A binder for this site on the DUF2442 domain-containing protein from Cytophagales had to reconcile two kinds of chemistry. Aromatic and aliphatic side chains lay close to exposed acidic ones, so covering the nonpolar surface also meant approaching carboxylates that are costly to strip of water. The starting binder was a nanobody (VHH) of 119 residues, numbered here sequentially, as is the target. All structures and binding outcomes below were computed by structure prediction, and none was measured.

Target sequence: MKYERIPHITQILKVEPFKVTCLWNTGEVRVKEFEEDLKQWKADDYEMLLSLIDYDTFRYVSVGETGTLQWVNVPVTFTFDGETRTEPLDLDPIVLYETSKPLSAYRLVPVEEAA

Starting nanobody: QVQLQESGGGLVQAGGSLRLSCAASGITLSSILMAWYRQTPGKQRERIAIITKRGSIFYVDSVKGRFTISRDDAKNTMYLQMNSLIPEDTAVYYCNLDPGPWIRGPHFWGRGTQVTVSS

Computed backbone of the complex, before any changes:
Amino acid sequence: MKYERIPHITQILKVEPFKVTCLWNTGEVRVKEFEEDLKQWKADDYEMLLSLIDYDTFRYVSVGETGTLQWVNVPVTFTFDGETRTEPLDLDPIVLYETSKPLSAYRLVPVEEAA
Amino acid sequence: QVQLQESGGGLVQAGGSLRLSCAASGITLSSILMAWYRQTPGKQRERIAIITKRGSIFYVDSVKGRFTISRDDAKNTMYLQMNSLIPEDTAVYYCNLDPGPWIRGPHFWGRGTQVTVSS
């Protein structure tokens, strides 16, 4: 059954070159990999997103008030209701959830097994 | 140019039903993330129902089980079926289309349709 409540990120657990591991309100730990997204955003000419290709910019990701990944160091300018606004870049948590993978999709070696 | 037209709002007694429609032109709905928002006076707009490009559907807890989002690709129209309405559902309802991966950015909004639920 699909999860019906709106997913949002509660905590960043790890930031690595172009992937972020997050705890979600669903109780899941999921990994979002951005390498393919960065290629697609470049192909789609989303110039404001391309600053994230620089890991020194990317690494300062945080959880925004809306429960998503935001970059306070990456301003986005847009028009809403006739007004131009500039805000920190933040991504749609629905898109992040749908395109991330559960941590169980990655191989782990239990410590007691190694003993 | 993208144009959005909401319809179907109105006055209904508690326990009743309404079906909202959002007809779109200038954009193909099946290729984009679509949502319904609602807003009560003095509060920020709340995203309450979402259908993604991939067809996944999400609801806030307050409407889950009572509201159903859908789309009709042949009519390029999104719907919100609202059942078991309660006075707390009284709001202006907006359709919203998001062509990009951002939560804030160039979105398309309808003008809104008023729903009033009387006790």

In the starting model, CDR3 lay across the target's W41, Y46, L49, F78 and the stretch from D90 to D92, while CDR2 reached target I94 and E98. Every mutation was made in the nanobody, and each mutant was compared with the incumbent, the best design up to that point.

## Position 106 in CDR3

The first mutant, P106->L, replaced a proline that only grazed target F78. It ranked lower, and the starting design remained the incumbent. Leucine reached target M48, but the binder's P99 and P101 lost their backbone hydrogen bonds to target Y46 and D92. Proline restricts the backbone and may have mattered chiefly for the shape of the loop.

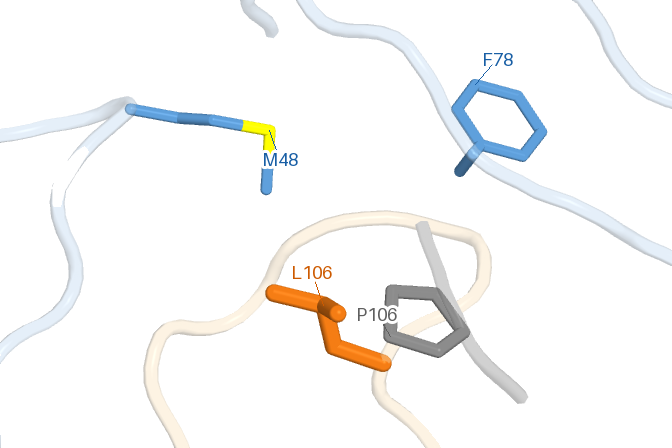
P106->L beside target M48 and F78, with the old side chain gray, the new one orange and target residues blue. Throughout, dashed lines are the polar contacts of just the one model drawn; the text follows the consensus of the predictions, so the two can differ.

## Position 103 in CDR3

I103->H changed a residue that rested against target D90, L91 and D92 and shared a backbone hydrogen bond with D90. The modelled interface improved, and the mutant became the incumbent. Histidine kept those contacts and added target T66 and P93, while the binder's R104 gained a backbone hydrogen bond to D90. A polar ring plausibly suited this acidic stretch better than a hydrocarbon did.

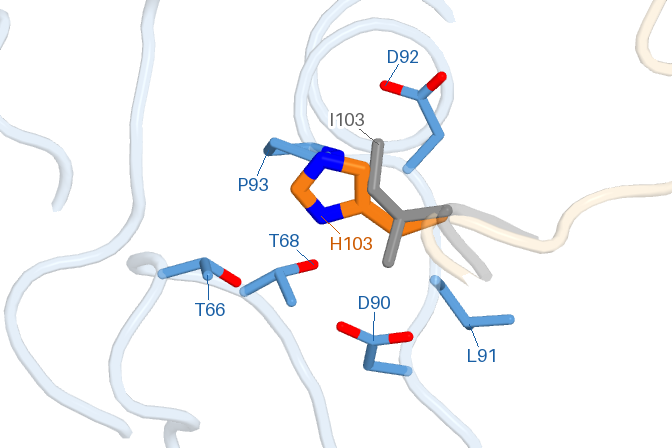
I103->H with target T66, T68 and D90 to P93.

## Position 58 in CDR2

The ring removed by F58->L had touched target Y3, P7 and I94. Predicted affinity was essentially unchanged, and the incumbent stayed. Leucine lost P7 but retained Y3 and I94, suggesting that a smaller nonpolar group could serve on this patch.

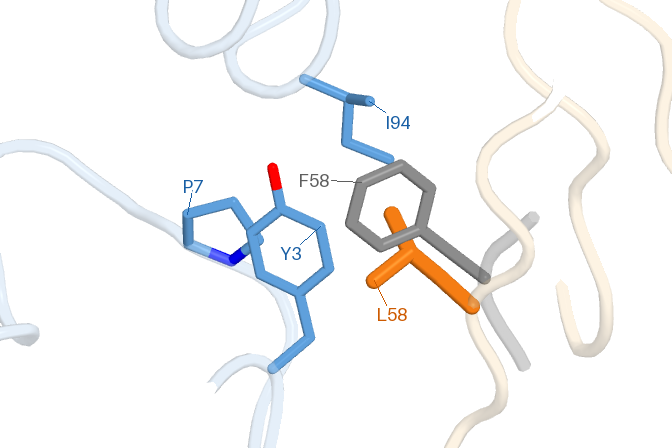
F58->L with target Y3, P7 and I94.

## Position 33 in CDR1

L33->K put a positive charge in place of a leucine at the margin of target D92 and V95. The mutant ranked level with the incumbent and was not retained. Lysine contacted both residues and formed a salt bridge with D92. The cost of desolvating the two charges may have offset their attraction.

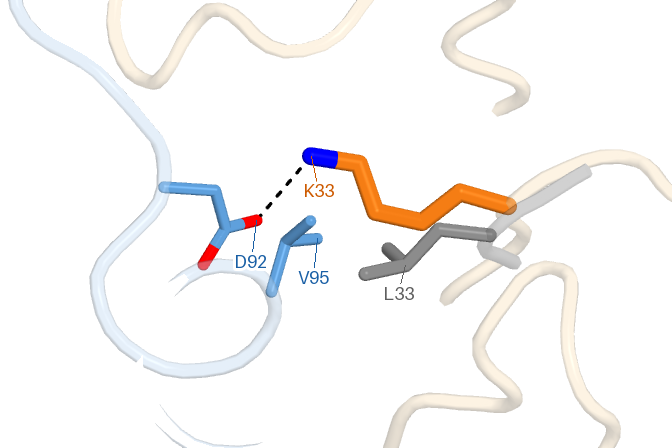
L33->K near target D92 and V95.

## Positions 52 and 54 in CDR2

In T52->S + R54->L, both original residues lay against target E98, with T52 hydrogen-bonded to the glutamate and R54 to its backbone. The double mutant was a better predicted binder, and both mutations were carried forward. Serine preserved the hydrogen bond, leucine kept only nonpolar contact with E98, and the binder's I50 reached target I6. CDR2 may have settled more comfortably, but the contributions of the two mutations could not be separated.

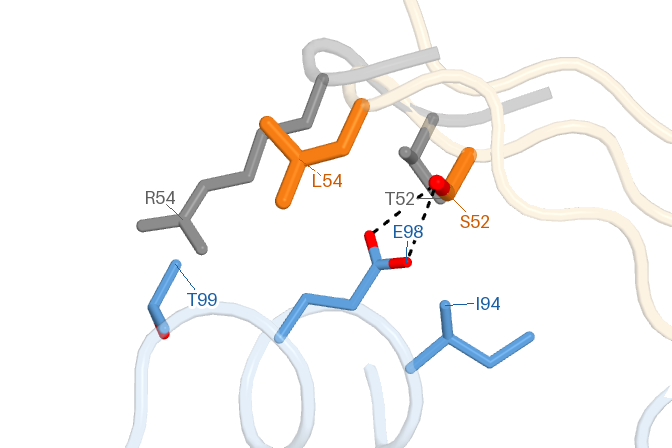
T52->S + R54->L with target I94, E98 and T99.

## Tyrosine at position 102

W102->Y substituted a smaller aromatic ring for the CDR3 tryptophan lying on target Y46 and L49. The modelled interface deteriorated sharply, so tryptophan was kept. Tyrosine held L49 but exchanged Y46 for target V76 and L89, and the salt bridge between binder R45 and target D81 disappeared. Aromatic character alone was apparently no substitute for the broad indole.

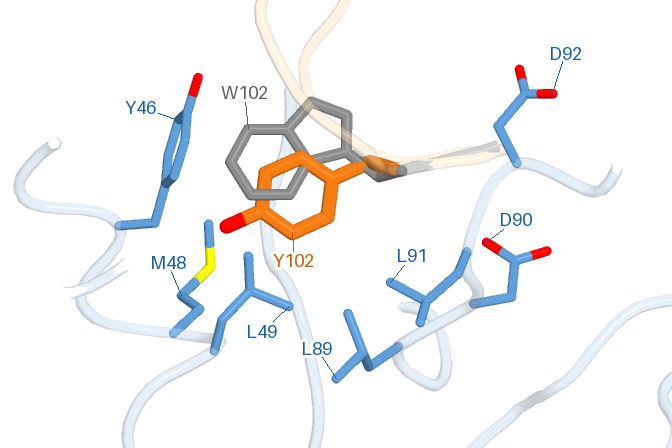
W102->Y among target Y46, M48, L49 and L89 to D92.

## Leucine at position 98

D98->L replaced a CDR3 aspartate that sat close to the like charge of target D92. Predicted affinity was much higher, and this mutant took over as incumbent. Leucine fitted against D92, the binder's H103 traded hydrogen bonds to target T66 and D90 for one to D92 (keeping its backbone bond to D90), and binder W102 gained target M48. Relief of charge repulsion probably helped, together with a nonpolar side chain of suitable size.

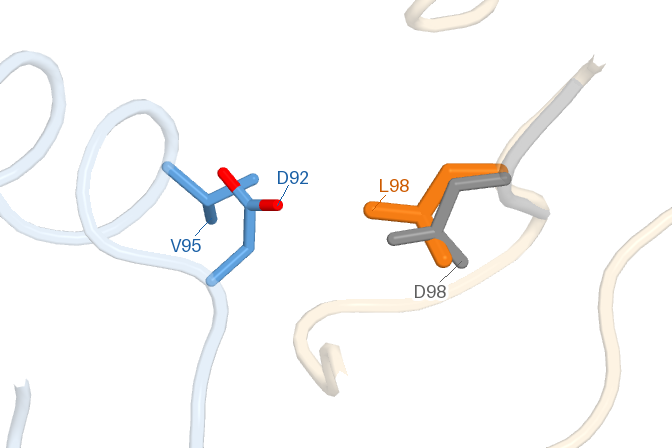
D98->L beside target D92 and V95.

## Positions 102 and 105 in CDR3

W102->V + G105->H altered the tryptophan, now on target Y46, M48 and L49, and a glycine that skirted target M48 and F78. The pair ranked far lower and was discarded. Valine touched the tryptophan's partners as well as target L89, and histidine met F78. However, the binder lost hydrogen bonds from P99 to target Y46 and from R104 to target Q70, along with the R45 salt bridge. Either mutation could have unsettled the loop.

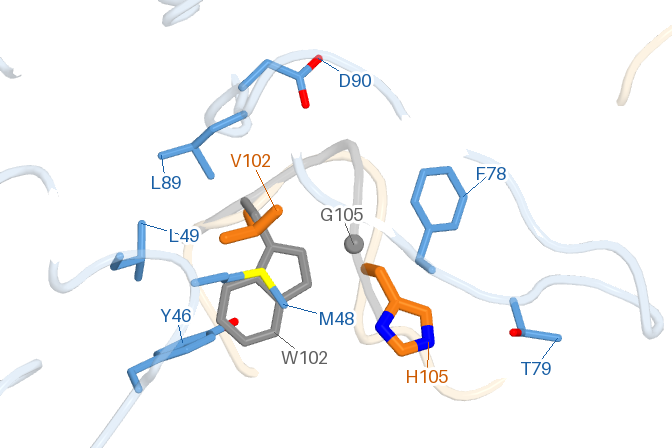
W102->V + G105->H with target Y46, M48, L49, F78, T79, L89 and D90.

## Tyrosine at position 105

G105->Y changed the same glycine, at the edge of target M48 and F78, on its own. This was a much poorer predicted binder, and the incumbent stood. Tyrosine merely brushed M48, while binder H103 lost its hydrogen bond to target D92 and binder R104 lost those to target Q70 and the P88 backbone. The loop probably needed the compactness or backbone freedom of glycine.

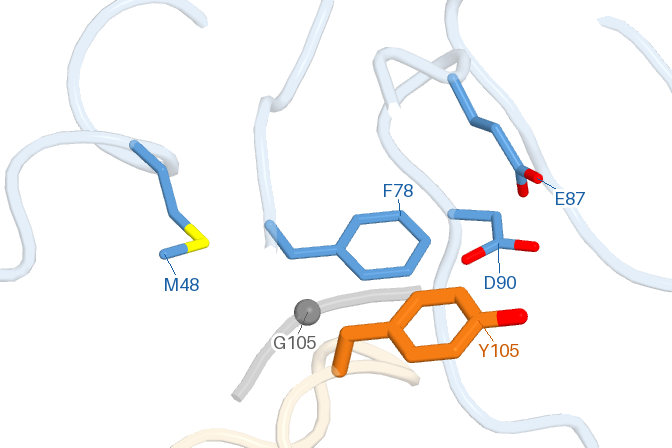
G105->Y with target M48, F78, E87 and D90.

## Phenylalanine at position 98

L98->F enlarged the side chain resting on target D92. Predicted affinity was far lower, and leucine was retained. Phenylalanine still touched D92, but the hydrogen bond from binder H103 to that aspartate was lost. The rigid ring may have crowded a space that leucine could fit.

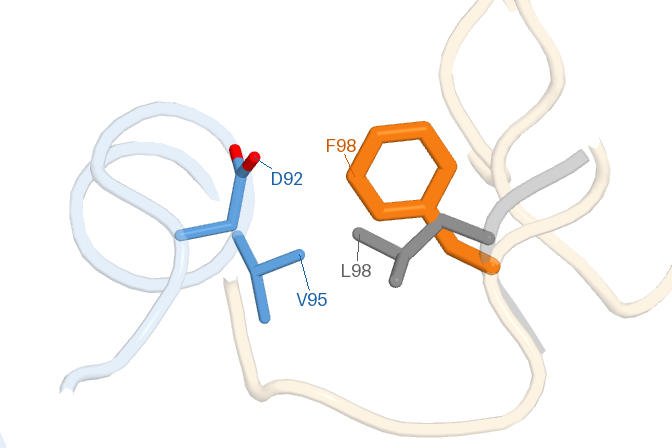
L98->F beside target D92 and V95.

## Position 56 in CDR2

S56->Y replaced a serine hydrogen-bonded to target E98. The modelled interface deteriorated, leaving the incumbent in place. Tyrosine touched target M1 and E98 but did not make that bond. The added surface, and a new hydrogen bond from binder Q39 to target D81, seemingly failed to compensate for a well-placed small hydroxyl.

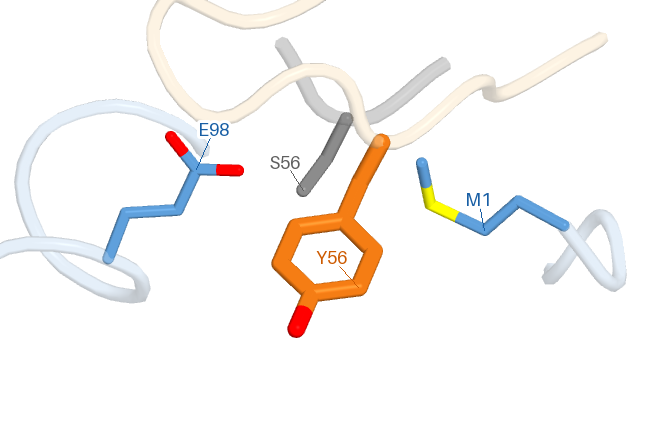
S56->Y with target M1 and E98.

## Positions 102 and 103 in CDR3

W102->G + H103->I removed the indole from target Y46, M48 and L49 and restored isoleucine where histidine had bonded to target D90 and D92. The mutant ranked far lower, and neither mutation was kept. Isoleucine moved onto target M48, L49 and L89, and the backbone bond to D92 passed from binder P101 to G102. The loop appeared to have shifted register to fill the vacated space, although neither mutation could be blamed alone.

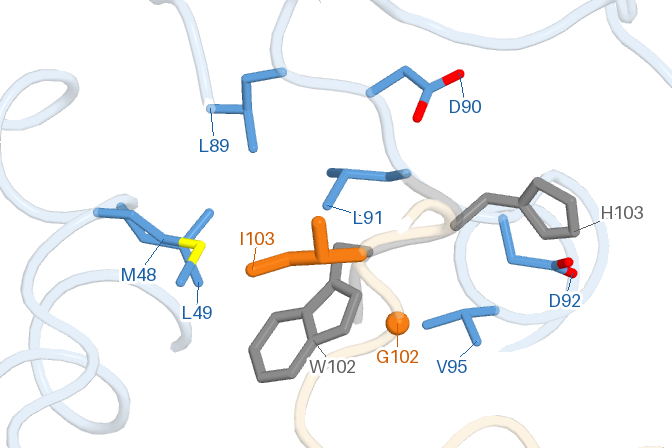
W102->G + H103->I with target M48, L49, L89 to D92 and V95.

## Methionine at position 102

W102->M placed a flexible nonpolar chain where tryptophan had covered target Y46, M48 and L49. Predicted affinity was again much lower, and the incumbent was unchanged. Like tyrosine, methionine lost Y46 and reached target L89. Binder P99 and R104 also lost their hydrogen bonds to target Y46 and Q70, suggesting that the indole's size and shape helped to seat the whole loop.

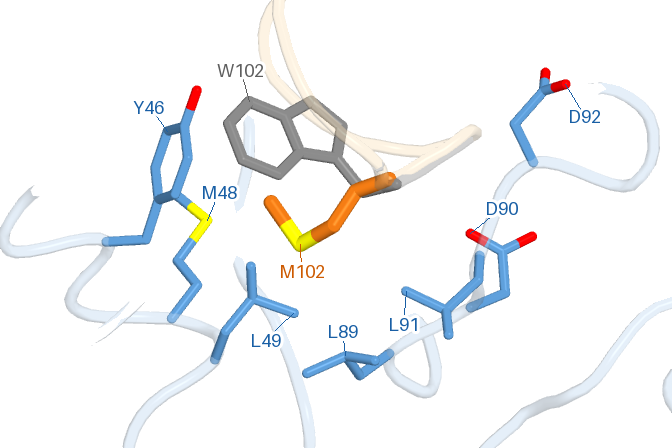
W102->M among target Y46, M48, L49 and L89 to D92.

## Threonine at position 98

L98->T shortened the side chain against target D92 and made it more polar. The result was a poorer predicted binder, so leucine stayed. Threonine made no lasting contact with the target, and binder H103 again lost its hydrogen bond to D92. Being uncharged was thus not enough to match leucine, whose reach probably mattered too.

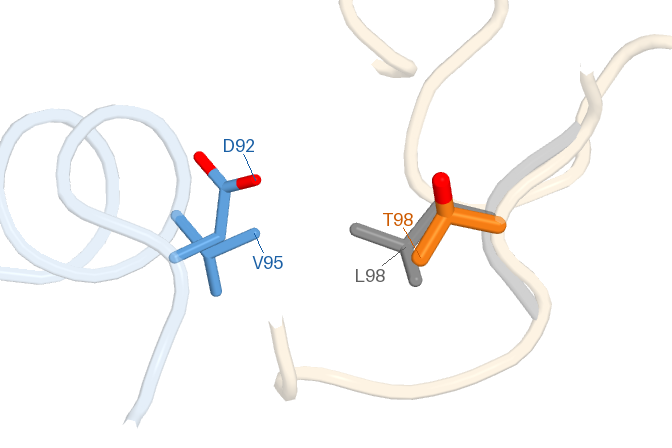
L98->T beside target D92 and V95.

## Position 99 in CDR3

P99->L replaced a proline whose backbone was hydrogen-bonded to target Y46. The modelled interface deteriorated markedly, and the mutation was rejected. Leucine made only glancing contact with Y46, and the bond was gone. The proline ring had probably held the backbone in position to form it.

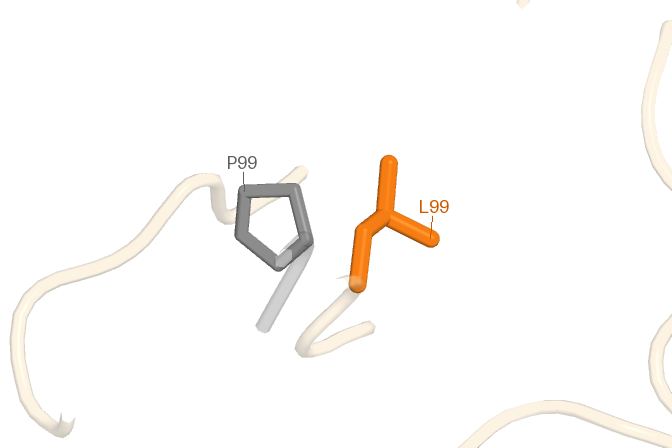
P99->L, with no target residue close enough to be drawn.

## Position 106 revisited

P106->L was made again on the current incumbent, where the proline lightly touched target M48 and F78. It ranked far lower and was not adopted. This time leucine found no stable partner, and binder P99, H103 and R104 lost hydrogen bonds to target Y46, D92 and Q70, respectively. Losses elsewhere in CDR3 on both backgrounds pointed to a structural role for this proline.

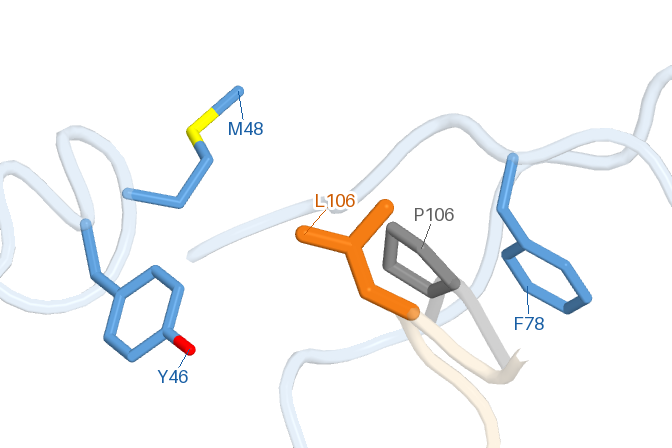
P106->L with target Y46, M48 and F78.

## What the predictions favored

The best design carried T52->S + R54->L + D98->L + I103->H. It ranked far higher than the starting nanobody, and its interface was predicted with confidence.

Final nanobody: QVQLQESGGGLVQAGGSLRLSCAASGITLSSILMAWYRQTPGKQRERIAIISKLGSIFYVDSVKGRFTISRDDAKNTMYLQMNSLIPEDTAVYYCNLLPGPWHRGPHFWGRGTQVTVSS

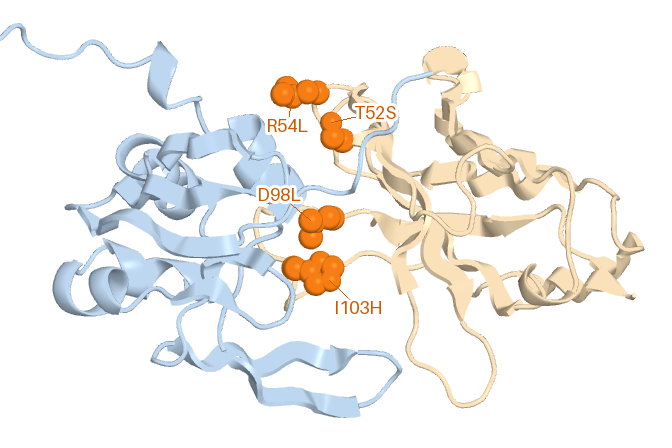
The final complex, with the target pale blue, the binder pale orange and side chains that differ from the start shown as orange spheres.

The predictions favored a CDR3 that covered the target's nonpolar W41, Y46, M48 and L49 with P101 and W102, and no tested replacement matched that tryptophan. Beside target D90 and D92, they favored histidine at binder position 103 and a medium-sized aliphatic side chain, leucine, at 98. In CDR2, they favored serines at 52 and 56 bonding to target E98, with leucine at 54, while either phenylalanine or leucine served at 58.

Several contacts in the final model were never tested by mutation. Binder R104 paired with target E87 and D90, R47 with D92 and R45 with D81, while W109 lay on target F80.

The changes to avoid, on this computed evidence, were an acidic, short or aromatic residue at binder position 98, a smaller side chain at 102, and bulk at 56 or 105. Replacing P99 or P106 was also disfavored, and an extra positive charge at 33 brought no predicted gain. Overall, the modelled target favored a binder whose CDR3 kept its shape and hydrogen bonds while presenting no like charge to D92.